Interviewer: The target is a PTS sugar transporter from Actinomycetaceae.

Target sequence: MKVTIAEKLVEGLGGAQNIEDLESCIVRIRAIVSEPALVSEAIIRETSPIGVVSSGRYVQIIVGPSSDGLVAEMNEAIKATAIC

Starting minibinder: GPGFPISSKHFIAAFLHFFRKNAKPGQTKREMGKIFIKIIMKKAKNERERRKIRTNKIKLFAFIKAMNQ

Co-folded model of the target and the binder:
């Protein structure tokens, strides 16, 4: 079984329930999380991003021009876990 | 305060990663920079994003010019 990059990023941000907001911006993903302690930069870095910057509830992941597609996939992953 | 703004250095780093992954032998950073900007501009969601891309384009090509000195 294979976990996608988008699924790994959602996991690294602390799971679907920890993500309050998610937006692509040019070459980066901008996330607002509920609990920063649940964010794992180690898990995020498994996706080999260009960079990760976090401050409080704000997490930014530099991924390049694919950022919009990746956010769309992440939103689909978040929606899938919200069905229950 | 709110989250930290991403500086132009992250934009340049994203370009260098793109260049390393996609450039064929003989393609210059200048040529690939134009392609990179075109890709990102096509994906811009609104005029605010287009303005940010134009600003970063200026900084990117200034960086590329400096490297060719």
């Amino acid at each position: 079984m294979k976990v996608t990059i988008a699924e790994k990023l959602v996991e690294g941000l602390g799971g679907a329930q920890n993500i309050e907001d998610l937006e692509s911006c040019i070459v980066r993903i901008r996330a607002i999380v509920s609990e920063p302690a649940l964010v794992s930069e180690a898990i995020i870095r498994e996706t080999s991003p260009i960079g990760v910057v976090s401050s409080g509830r704000y997490v930014q992941i530099i991924v390049g021009p694919s950022s919009d597609g990746l956010v769309a996939e992440m939103n689909e992953a978040i929606k899938a876990t919200a069905i229950c | 305060g709110p989250g930290f703004p991403i500086s132009s250095k992250h934009f340049i780093a994203a370009f260098l990663h793109f260049f390393r992954k996609n450039a064929k032998p003989g393609q210059t950073k200048r040529e690939m920079g134009k392609i990179f900007i075109k890709i990102i501009m096509k994906k811009a969601k609104n005029e605010r994003e287009r303005r940010k891309i134009r600003t970063n384009k200026i900084k990117l090509f200034a960086f590329i010019k400096a490297m060719n000195q």

Structures and binding effects here are model predictions, so experiments might show otherwise.

The first step combines G1Q and K43H. Binder G1 has no steady contact, while K43 hydrogen-bonds to the backbone of target P65 and forms a salt bridge with target D68. How does predicted affinity change?

Designer: It probably falls, so the start remains the incumbent. The variant cannot be placed confidently. Shorter, mostly neutral histidine may lose the salt bridge, though neither mutation is isolated.

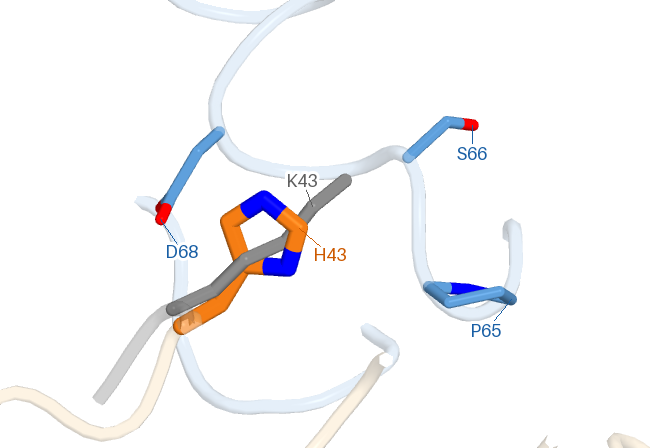
K43H near target P65, S66 and D68, with the old side chain gray, the new one orange and target residues blue. Dashes in these pictures mark polar contacts in a single prediction; the discussion ignores those that don't recur across predictions.

Interviewer: Is it true that G3N with K43Y would leave modelled binding unaffected? They replace another glycine without steady contacts and the same lysine.

Designer: No, predicted binding drops, again with no reliable pose. Both variants remove K43, suggesting that its charge matters beside target D68.

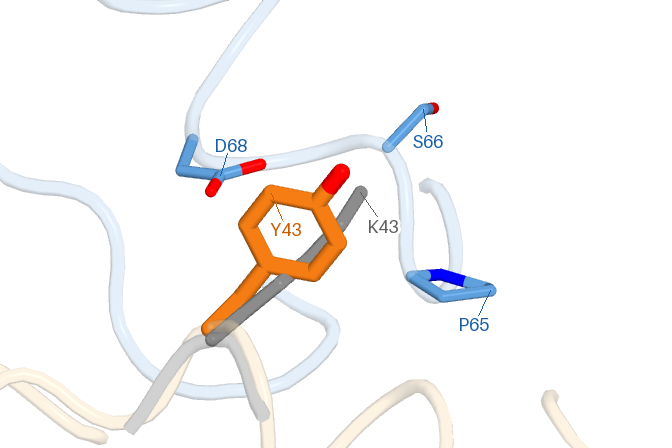
K43Y, laid onto the earlier pose, near target P65, S66 and D68.

Interviewer: Binder F4, in the opening loop, has no lasting contact. Does F4E do anything to predicted binding?

Designer: Not really, it's about neutral in the model, and the incumbent stays. E4 hydrogen-bonds through its backbone to target R28, without evident benefit.

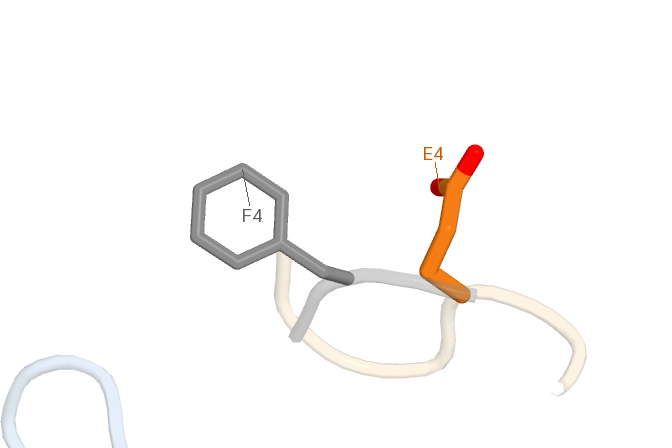
F4E, with the old binder laid onto the new pose.

Interviewer: Binder K52, in helix 3, rests against target I26, near the target's positive R30. Would F4E plus K52D tighten or loosen the modelled grip?

Designer: Tighten it greatly, by prediction, and both carry forward. D52 keeps the I26 contact, and E4 hydrogen-bonds to target R28 and Q60. Binder P2, F36 and I40 gain target Y58, V27 and I26 respectively, while F11 leaves V27. Since F4E alone changes little, relieving the charge repulsion probably drives the gain, perhaps together with E4.

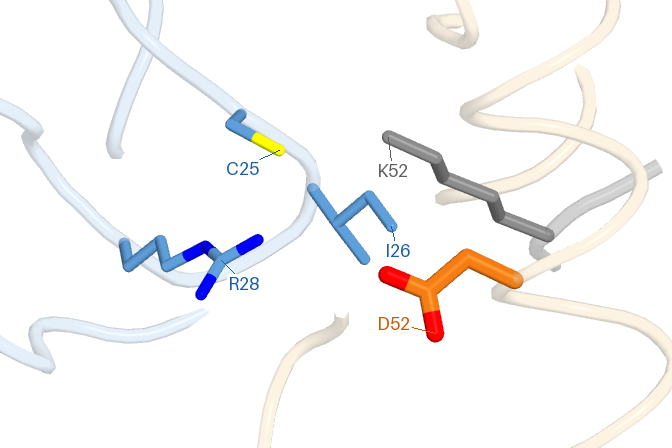
K52D near target C25, I26 and R28.

Interviewer: I'm considering ordering G1P with H10Y. G1 now makes a backbone hydrogen bond to target R30, and H10, in helix 1, meets target I62. Is predicted binding better or worse?

Designer: Better; predicted binding improves, making this the incumbent. P1 keeps the bond, and Y10 covers target V53 as well as I62. Broader hydrophobic contact or a stiffer loop could be responsible.

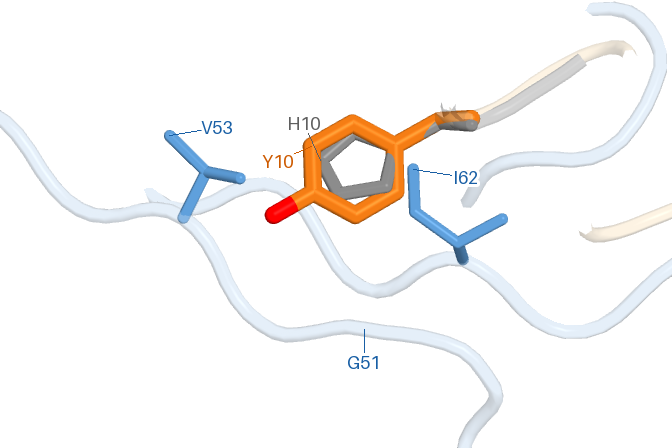
H10Y near target G51, V53 and I62.

Interviewer: Binder loop residue I6 lies against target R28. How does I6W change computed affinity?

Designer: It's predicted to fall sharply. W6 still meets R28, but binder P1 and E4 lose their backbone bonds, and P2 leaves target Y58. The bulky ring seems to displace the loop.

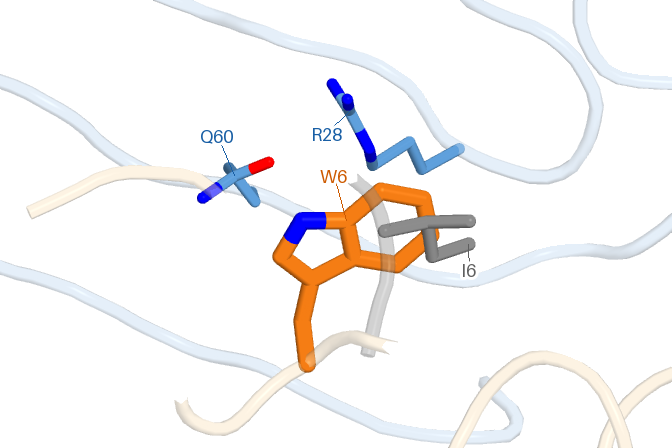
I6W near target R28 and Q60, with the old binder laid onto the new pose.

Interviewer: Binder F18 grazes target P65, and loop residue K45 hydrogen-bonds to the backbone of target S24. Would F18Y with K45R leave predicted binding unaffected?

Designer: No, it would drop steeply in the model. Y18 still grazes P65, while R45 keeps the bond and adds a salt bridge to target E23. These contacts don't explain the loss.

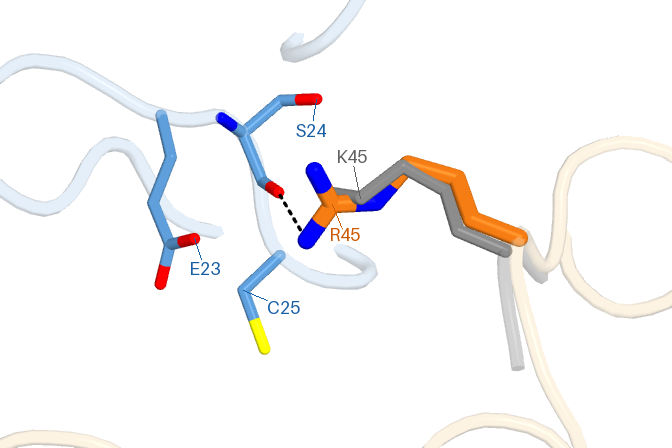
K45R near target E23, S24 and C25.

Interviewer: Does I6T, replacing that isoleucine against target R28, affect modelled binding at all?

Designer: Yes, predicted binding weakens greatly. T6 retains the contact, but binder F36 leaves target V27, and binder E49 loses target C25 and sits near the target's like-charged E23. Threonine may be too small and polar here.

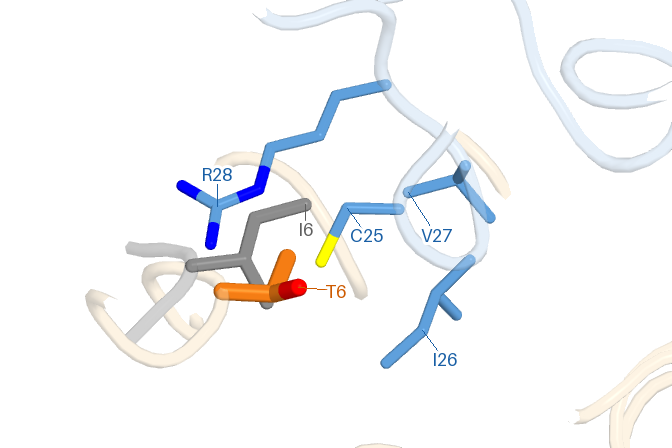
I6T near target C25, I26, V27 and R28.

Interviewer: Binder P5 only brushes target R28, where I6 rests. Would P5M with I6W tighten or loosen the predicted grip?

Designer: Loosen it considerably, the model says. M5 reaches target V53, S54 and S55, and W6 meets target V27, R28 and I62. Target E23 pairs with binder K45 but also lies near binder E49. The P1 and E4 backbone bonds vanish, as with I6W alone, so tryptophan may suffice to explain the loss.

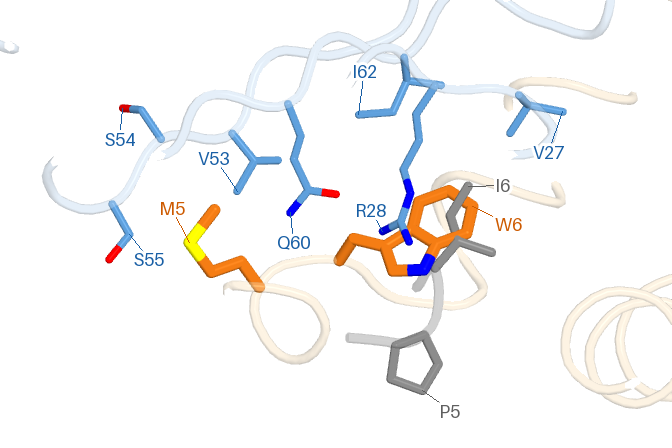
P5M and I6W near target V27, R28, V53 and I62, with the old binder laid onto the new pose.

Interviewer: Suppose I order P5D, changing only that proline beside target R28. Should I expect better or worse binding?

Designer: Expect much worse. D5 hardly engages R28, and binder P1 loses its bond to target R30. Proline's rigidity may hold the loop in shape.

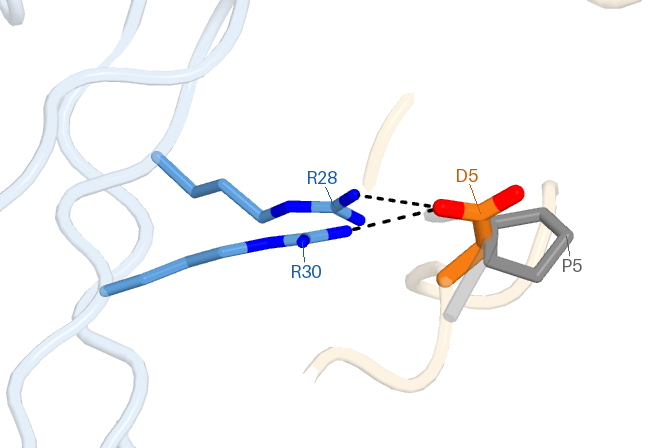
P5D near target R28 and R30.

Interviewer: Binder F11 skims target I26, and E49, in helix 3, lies against target C25 and I26. How do F11Y and E49K change predicted affinity?

Designer: They probably lower it a lot. Y11 meets target I26 and V27, and K49 keeps its neighbours while hydrogen-bonding to the backbone of target S24. Binder K43 and R48 also gain contacts, but P1, F36 and I40 lose target R30, V27 and P65 respectively. Those losses may outweigh the gains.

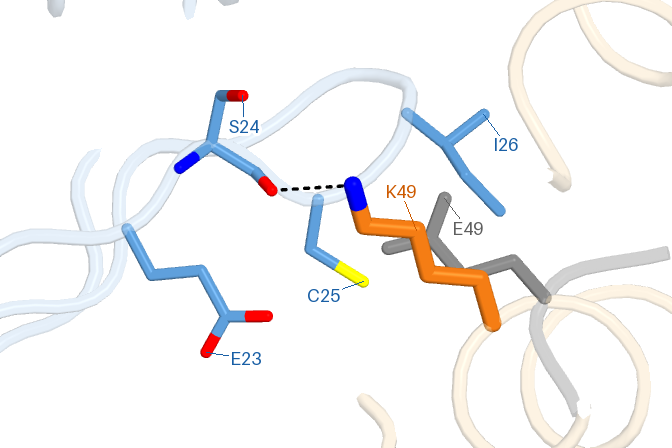
E49K near target E23, S24, C25 and I26.

Interviewer: Is it true that P1F with P5Y would leave computed binding unchanged? P1 bonds to target R30, and P5 brushes target R28.

Designer: No, a large drop is predicted. F1 trades the backbone bond for packing against target R30, I32 and Y58, while Y5 finds no steady partner. Removing both prolines may make the loop too flexible.

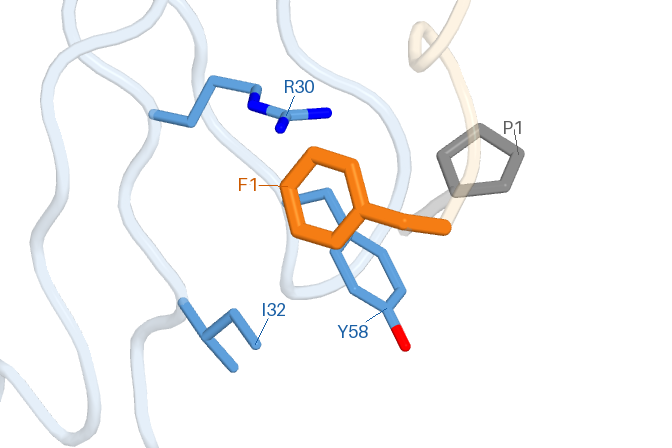
P1F near target R30, I32 and Y58.

Interviewer: Binder I40, in helix 2, touches target I26 and P65. Does I40L do anything to predicted binding?

Designer: Yes, it strengthens it in the model and joins the incumbent. L40 keeps both contacts and adds target V27, which binder I6 now reaches too. Leucine branches farther from the backbone, which may suit this hydrophobic patch.

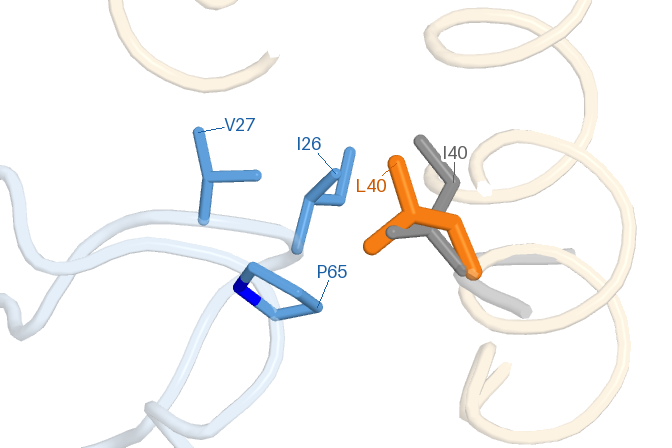
I40L near target I26, V27 and P65.

Interviewer: Neighbouring I39 makes only glancing contact with target P65. Would I39V tighten or loosen the modelled grip?

Designer: Likely neither, so I39 stays. V39 is just as peripheral, suggesting the missing methyl group contributes little.

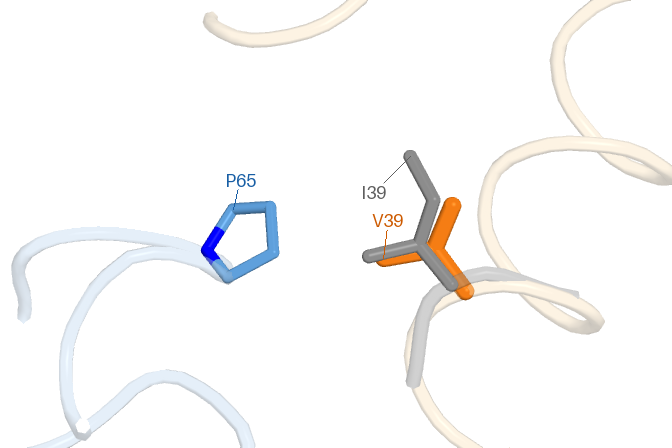
I39V near target P65.

Interviewer: In binder helix 1, A13 grazes target I50 and A14 sits against target V27. If I order A13L with A14L, is binding expected to be better or worse?

Designer: Far worse, by prediction, with no dependable pose. Leucine may not fit where A14 approaches the target, though A13L could contribute too.

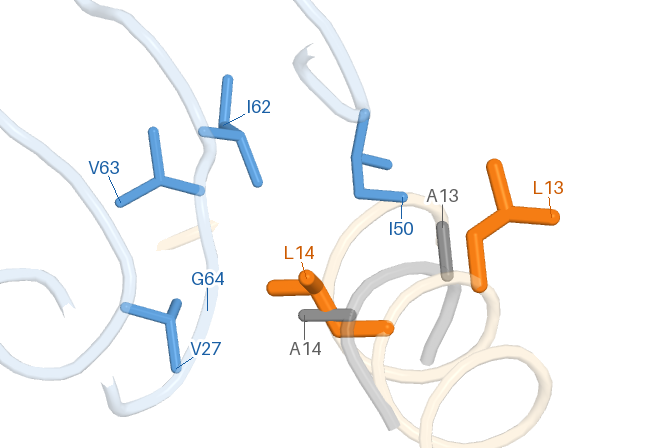
A13L and A14L near target V27, I50, I62, V63 and G64.

Interviewer: Binder P2 lightly touches target R30, and E49 contacts target C25 and I26. How do P2K and E49K change computed affinity?

Designer: They're predicted to lower it greatly, and the placement is uncertain. Added positive charge may be unwelcome near target R28 and R30. Both E49K variants fare poorly, but neither isolates it.

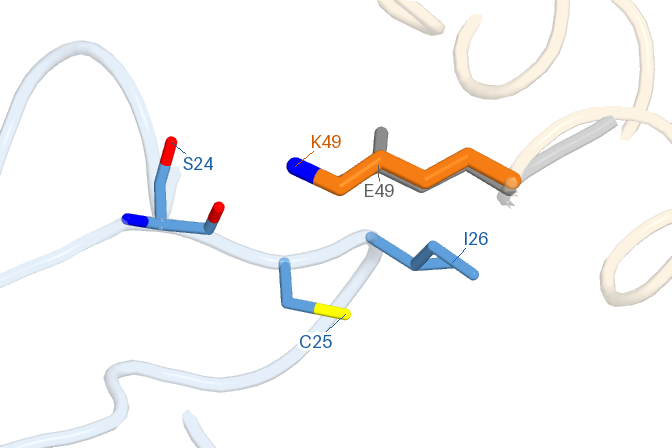
E49K, laid onto the earlier pose, near target S24, C25 and I26.

Interviewer: Binder I6 now contacts target I26, V27 and R28. Would I6W leave this incumbent's predicted binding unaffected?

Designer: No, predicted binding again drops sharply. W6 keeps V27 and R28 but loses I26, binder E4 loses its backbone bond, and binder E49 nears target E23. Tryptophan again seems too bulky.

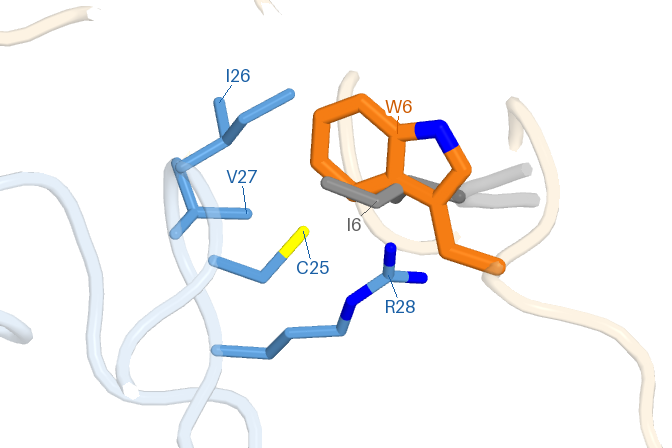
I6W near target C25, I26, V27 and R28.

Interviewer: Which design ranks best overall?

Designer: The one carrying G1P, F4E, H10Y, I40L and K52D. It is predicted to bind far better than the start, with a confidently modelled interface.

Its sequence: PPGEPISSKYFIAAFLHFFRKNAKPGQTKREMGKIFIKILMKKAKNERERRDIRTNKIKLFAFIKAMNQ

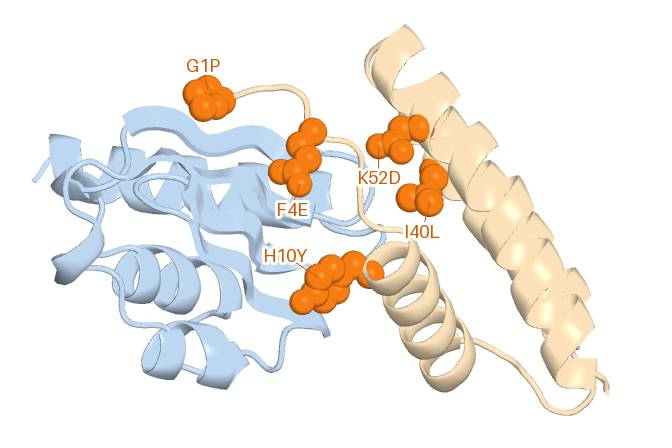
The final complex, with the target pale blue, the binder pale orange and side chains that differ from the start as orange spheres.

Interviewer: What does this target want from a binder?

Designer: The predictions favor well-fitted hydrophobic side chains around target I26, V27 and P65, supplied by binder I6, A14, F18, F36, L40 and I53. On the target's strands, binder Y10 covers G51, V53 and I62, and binder H17 meets I50.

Around that core, they favor lysine at binder position 43 for target D68, and aspartate over lysine at 52, near target R30. Binder E4 and K45 supply hydrogen bonds to target R28 and S24, and binder E49 lies against target C25 and I26.

They argue against tryptophan or threonine at binder position 6 and against replacing P5. With less certainty, because the mutations come in pairs, they also disfavor losing K43, enlarging A13 and A14, or putting lysine at 49. Extra contacts alone are a poor guide, especially when the opening loop loses its backbone hydrogen bonds.